The target is phospholipase A2 from octopus, possibly a single domain of the protein. The site considered here spans helices and loops, with aromatic side chains among polar groups.

Target sequence: MFQHLLVLFLGCFLTTDGLITEKRSLDSFGEMIQSETGRNPFDFNGYGKWCGFGGSGDPVDSIDNCCRNHDHCYERVNRAECDSLTHTKVYFASYHWYKHQGLIYCLNNNECQQATCMCDKAAATCFHDHLADYNVWNQSHLAKILGGLFKHHHG

The starting design is a helical minibinder of 91 residues: NLEEVHEALEKELEKIKKKDEITEEDKKELRKLVRDFAKALKESGGPFQAMIIEGPVAEMIAIIRNSKAGKDKLIKIIKELIEIYEDLAKQ

The predicted pose of the binder on its target:
Amino acid sequence: MFQHLLVLFLGCFLTTDGLITEKRSLDSFGEMIQSETGRNPFDFNGYGKWCGFGGSGDPVDSIDNCCRNHDHCYERVNRAECDSLTHTKVYFASYHWYKHQGLIYCLNNNECQQATCMCDKAAATCFHDHLADYNVWNQSHLAKILGGLFKHHHG
Amino acid sequence: NLEEVHEALEKELEKIKKKDEITEEDKKELRKLVRDFAKALKESGGPFQAMIIEGPVAEMIAIIRNSKAGKDKLIKIIKELIEIYEDLAKQ
Repeated sequence: MFQHLLVLFLGCFLTTDGLITEKRSLDSFGEMIQSETGRNPFDFNGYGKWCGFGGSGDPVDSIDNCCRNHDHCYERVNRAECDSLTHTKVYFASYHWYKHQGLIYCLNNNECQQATCMCDKAAATCFHDHLADYNVWNQSHLAKILGGLFKHHHG
Repeated sequence: NLEEVHEALEKELEKIKKKDEITEEDKKELRKLVRDFAKALKESGGPFQAMIIEGPVAEMIAIIRNSKAGKDKLIKIIKELIEIYEDLAKQ
């Protein structure tokens, strides 16, 4: 009896790192980008040809190529793990993640959430690895204005 | 709020299942529910996520507006929205 209670209590302590991911589930990709890059996630919206909803053509740089790969990842996951009739379910997936020793882990998710989390992890890691290539002139003027407004509201 | 929209989606699902043919009014009602769902999500999420879902919501509305959208497609869309809500409620 007491030994079972002790094990459960220790198990709770060993999982406290996961508590840092209990924020609003819809904000997880933005939070992941900020965690990996130190940038406002809006810096990666309206960037190049692929950063934002949709996209086409050859990426303008390495940051834009991260977004192209992310869009392709979402397309695969919508067809497979999310089995989305509208091909949009990944955009609404609420997943759990945490960061430990500089690495992102996707855990405690269903198949659609897990695959979506892995797409977002790959994109955030790609942004981190290519951050020196970020060029403000590749972001649309409208996106810069919208991003500035949301910075003041901690959005 | 999301709970109210979820209840409306469940009711709409049962209504659509009982119909033999889908009318343009049925499609209009579902497009309104999709907009209500999106509004509720934007109110509960952050501004970055709110901006990200605008395109997907517009795409979903366009699918419903398509003249080829029949009963089976509408039912699947409603079920998908209910699944999204249920996943969010498990938080």

The binder's third helix lies against target Phe42, Tyr91 and Phe92, its fourth follows the target from Ser84 to Lys89, and its second reaches target Leu26. Every structure here, and every verdict on binding, comes from computation rather than measurement.

What does Gln49Lys/Glu59Lys do to the starting design? Predicted affinity rises, and this variant becomes the running best. In the third helix, binder Gln49 simply rests on target Leu26, whereas Lys49 also meets Asp27 and hydrogen-bonds to the target backbone at Leu26, Tyr91 and Ala93. Binder Glu59 only grazes the surface, while Lys59 lies against target Thr88 and bonds to the backbone of Thr86. Lysine's long, positive side chain plausibly suits backbone carbonyls and the acidic Asp27, though this comparison cannot divide the credit.

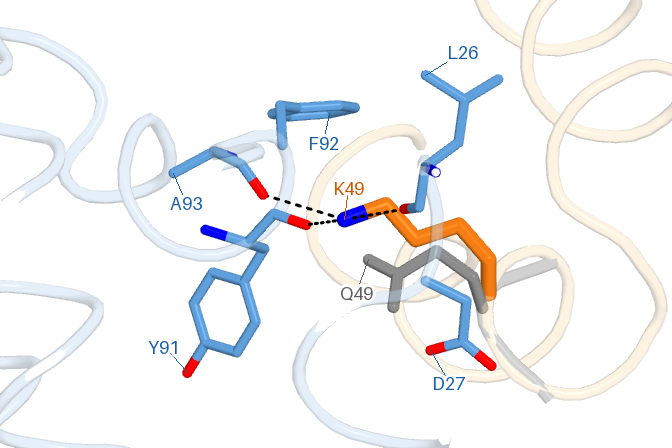
Gln49Lys, with the old side chain in gray, the new in orange, and target Leu26, Asp27, Tyr91, Phe92 and Ala93 in blue. Dashes in these pictures mark polar contacts in a single prediction; the text follows the consensus of the predictions, so the two can differ.

How does Phe48Tyr/Ile53Trp fare in the same helix? Computed binding goes down sharply. Binder Tyr48 loses the contact that phenylalanine makes with target Ile33. Binder Trp53 reaches beyond target Phe92 to Leu26 and Tyr91, but the binder's lysines lose their bonds to target Ala93 and Thr86. Extra bulk at either position may unsettle the fit.

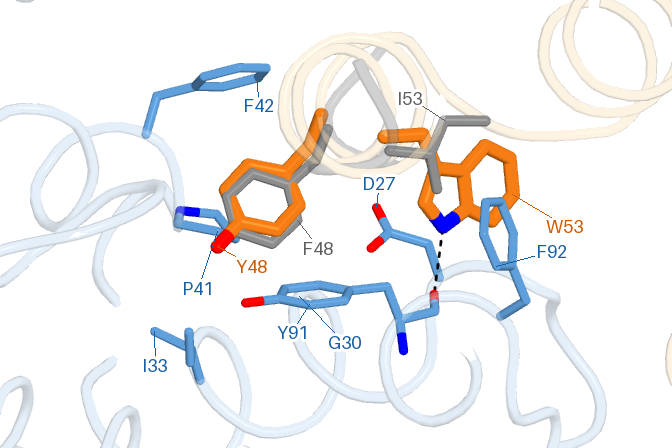
Phe48Tyr/Ile53Trp near target Ile33, Pro41, Phe42, Tyr91 and Phe92.

What about the nearby mutation Ile52Phe? The calculation favors it, so it joins Lys49 and Lys59 in the running best. The binder's isoleucine touches only target Tyr91, while phenylalanine also reaches Phe29 and Tyr74. A larger, flat ring probably fills this aromatic pocket better than a short, branched chain.

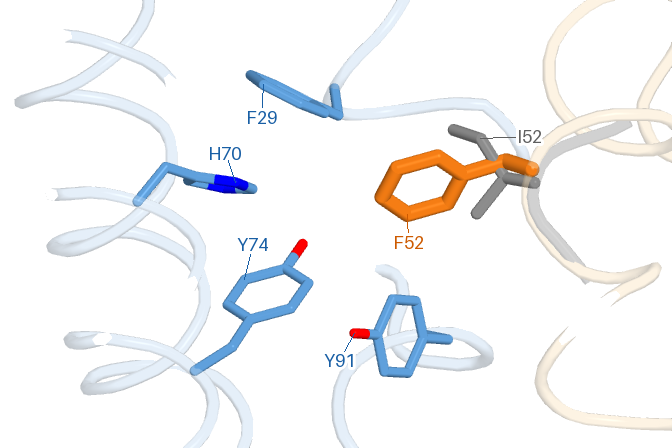
Ile52Phe among target Phe29, His70, Tyr74 and Tyr91.

What happens with Glu80Met, in the fourth helix? Predicted affinity falls steeply. Binder Glu80 hydrogen-bonds to target Ser84, Thr86 and the backbone of Leu85, whereas the variant cannot be placed reliably on the target. Methionine has similar reach but no carboxylate, which suggests that this polar network anchors the helix.

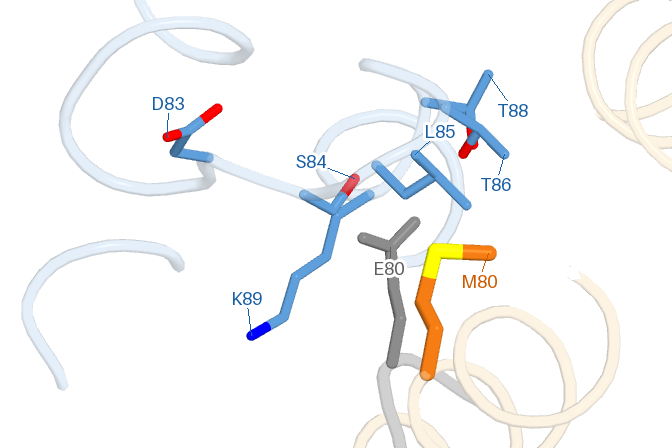
Glu80Met beside target Ser84, Leu85 and Thr86.

Which way does Phe48Glu/Lys59Gln move the design? It is strongly disfavored by the calculation. Binder Glu48 gives up the ring's contacts with target Gly30 and Ile33 and brings a negative charge close to Asp27. Binder Gln59 bonds to the backbone of target Thr86 but misses Phe53, which lysine touches in the running best. Repulsion and lost packing are likely causes, though neither mutation is isolated.

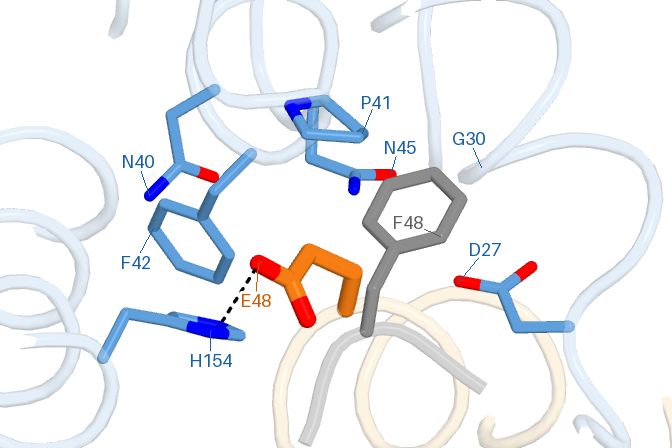
Phe48Glu near target Asp27, Gly30, Pro41 and Phe42.

What follows from Lys59Gly/Ile63Phe, farther along the third helix? The pair is expected to reduce affinity greatly. In the running best, binder Lys59 lies on target Phe53 and Thr88, and binder Ile63 on target Thr86. The variant yields no dependable bound structure. Glycine may loosen the helix, or the ring may crowd the target loop.

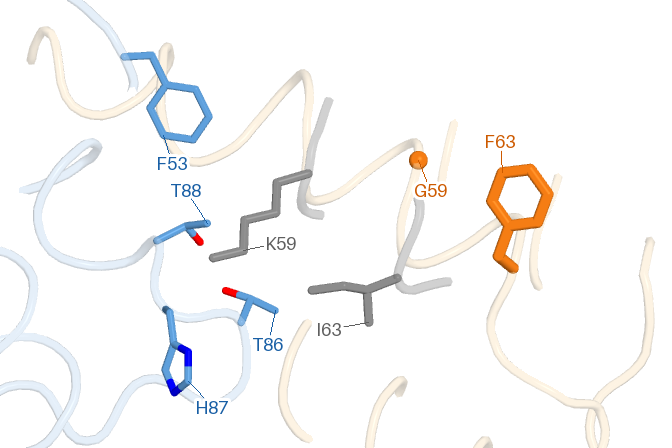
Lys59Gly/Ile63Phe, laid onto the earlier design's pose, near target Phe53, Thr86, His87 and Thr88.

And how does Ile63Asn/Gln91Trp compare? Computed binding drops a long way. The mutations replace the binder's nonpolar contact with target Thr86 and its terminal glutamine, which bonds to the backbone of target Ser94 and touches Tyr95. Where this variant sits is uncertain, so its contacts cannot tell us which change matters.

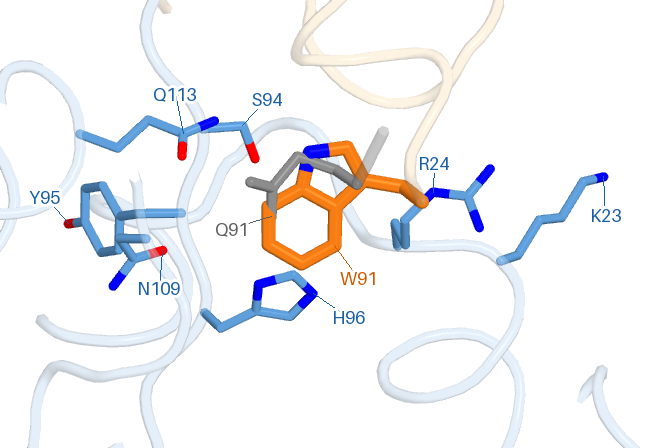
Gln91Trp, superimposed on the earlier design's pose, near target Ser94, Tyr95 and His96.

What is the effect of Lys90Ile, at the end of the fourth helix? There is a large fall in predicted affinity. Neither side chain touches the target consistently. Elsewhere, binder Phe37 and Val57 leave target Phe92, while new backbone bonds form to target Asp27. The effect may be indirect, since contacts at the mutated position do not explain it.

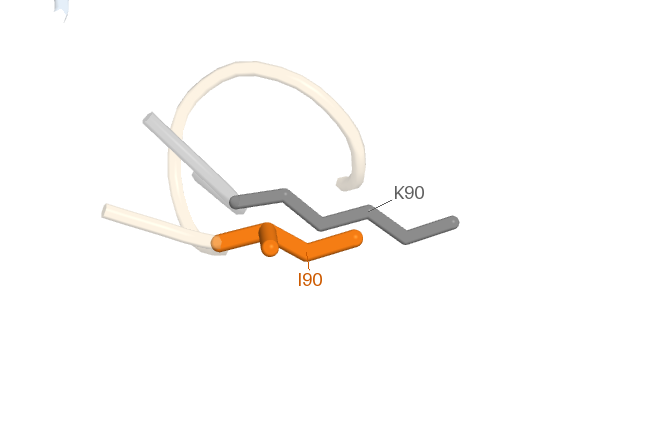
Lys90Ile, with no target residue close enough to draw.

Does Lys59Glu, which restores the starting residue, help or hurt? Computed binding goes down. Binder Glu59 still meets target Thr88 but loses lysine's contact with Phe53. This single mutation shows that the calculation prefers lysine here in its own right, perhaps because a longer, positive side chain suits the aromatic ring.

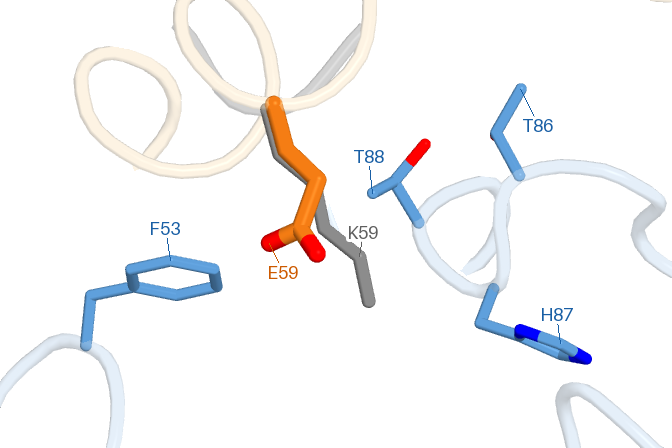
Lys59Glu beside target Phe53, Thr86, His87 and Thr88.

How does the fourth helix take Lys76Arg/Asp87Pro? The calculation disfavors it heavily. Binder Arg76 stays on target Leu85 and adds a bond to the backbone of Asp83. Binder Pro87 loses aspartate's hydrogen bond to target Asn110 and merely brushes Gln113. Lacking a backbone amide hydrogen, proline may also distort the helix.

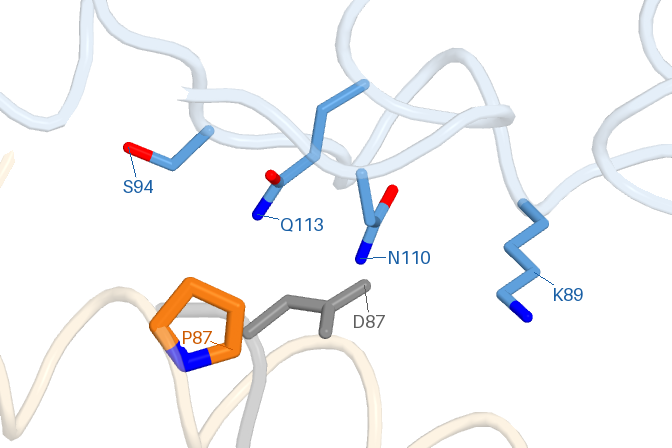
Asp87Pro near target Lys89, Ser94, Asn110 and Gln113.

What comes of Phe52Ile/Asp87Glu? Predicted affinity falls far below that of the running best. Binder Ile52 keeps target Tyr91 but loses Phe29 and Tyr74, while binder Glu87 retains the bond to target Asn110. Vacating the aromatic pocket is the likelier cause, given the earlier result for Ile52Phe, but the longer acid may contribute.

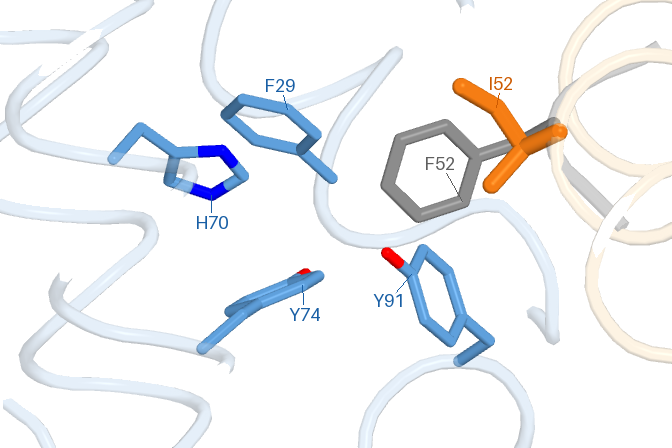
Phe52Ile among target Phe29, His70, Tyr74 and Tyr91.

Where does Pro47Leu/Ile84Tyr lead? It is expected to reduce affinity substantially. In the third helix, binder position 47 trades target Phe150 for Leu26 and Asp27. In the fourth, Tyr84 keeps target Lys89 and Phe92 and adds a bond to Thr88. However, binder Phe52 loses target Phe29, and binder Lys49 its bond to target Tyr91, suggesting that the new contacts come at the expense of more useful ones.

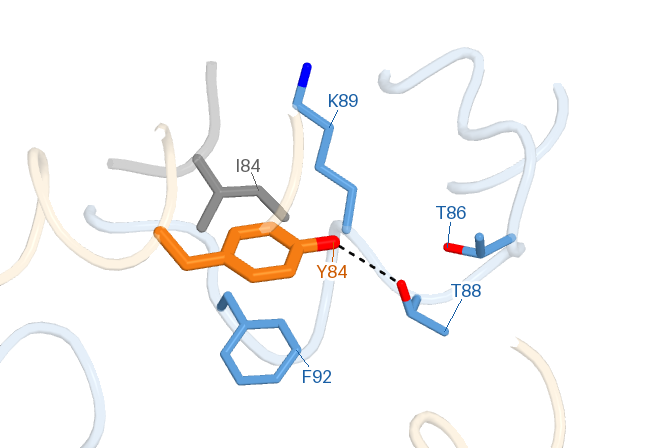
Ile84Tyr beside target Thr86, Thr88, Lys89 and Phe92.

What of Pro56Val, in the middle of the third helix? Computed binding goes down by a wide margin. Binder Pro56 nestles among target Phe53, Thr88, Tyr91 and Phe92, and with valine no trustworthy placement emerges. Although proline often disrupts helices, its compact ring or its effect on the backbone may be what fits here.

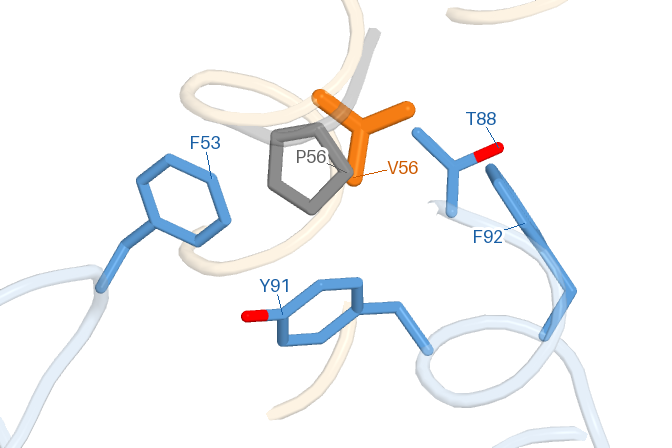
Pro56Val among target Phe53, Thr88, Tyr91 and Phe92.

How is Leu41Trp/Lys59Gln judged? It is markedly disfavored by the calculation. In the second helix, binder Trp41 meets target Leu26 and Phe92 just as leucine does, but binder Lys49 and Pro56 lose touch with that phenylalanine. Binder Gln59 again exchanges target Phe53 for a bond to Thr86. Crowding by tryptophan, loss of lysine or both could be responsible.

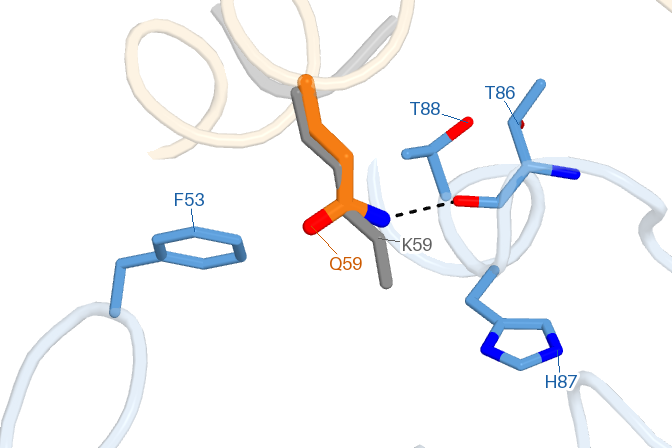
Lys59Gln near target Phe53, Thr86, His87 and Thr88.

What does Phe48Val/Gly55Trp bring to the third helix? Predicted affinity falls sharply. Binder Val48 no longer reaches target Ile33 or Phe42. Where glycine hardly meets target Phe53, binder Trp55 covers it along with Thr88 and Tyr91, but neighboring binder Pro56 loses its own contact with Phe53. The large ring may be competing for space already in use.

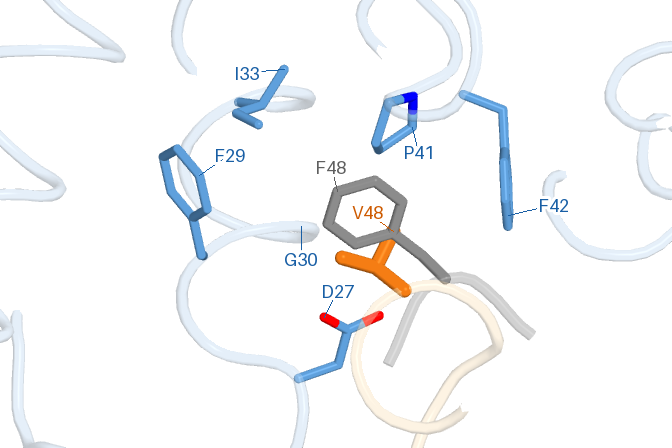
Phe48Val near target Asp27, Gly30, Ile33, Pro41 and Phe42.

The best design overall carries Gln49Lys/Ile52Phe/Glu59Lys. Its computed binding is far above that of the start, and its interface is modelled with confidence.

Final sequence: NLEEVHEALEKELEKIKKKDEITEEDKKELRKLVRDFAKALKESGGPFKAMFIEGPVAKMIAIIRNSKAGKDKLIKIIKELIEIYEDLAKQ

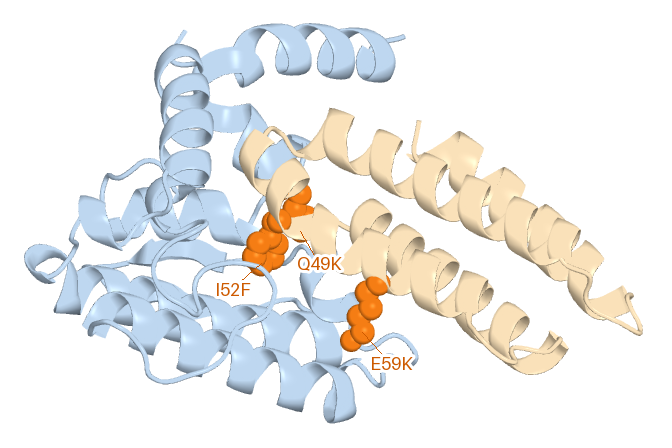
The final complex, with the target in pale blue, the binder in pale orange, and the Gln49Lys/Ile52Phe/Glu59Lys side chains as orange spheres.

Against this target, the predictions favor a third helix that fits closely to the aromatic surface: binder Phe52 against target Phe29, Tyr74 and Tyr91, compact Pro56 against target Phe53 and Phe92, and probably Phe48 against target Ile33 and Phe42. Around that core they favor binder Glu80 bonding to the target loop from Ser84 to Thr86, and lysine over glutamate at binder position 59. Binder Lys49 appears to suit the target backbone near Asp27, although it is never tested alone.

The predictions discourage removing the binder's carboxylate at 80, or substituting valine at 56 or isoleucine at 90. Paired mutations suggest also avoiding an acid beside target Asp27, new glycine or proline within the binder's helices, and bulky rings where packing is already close, since added contacts there tend to displace existing ones.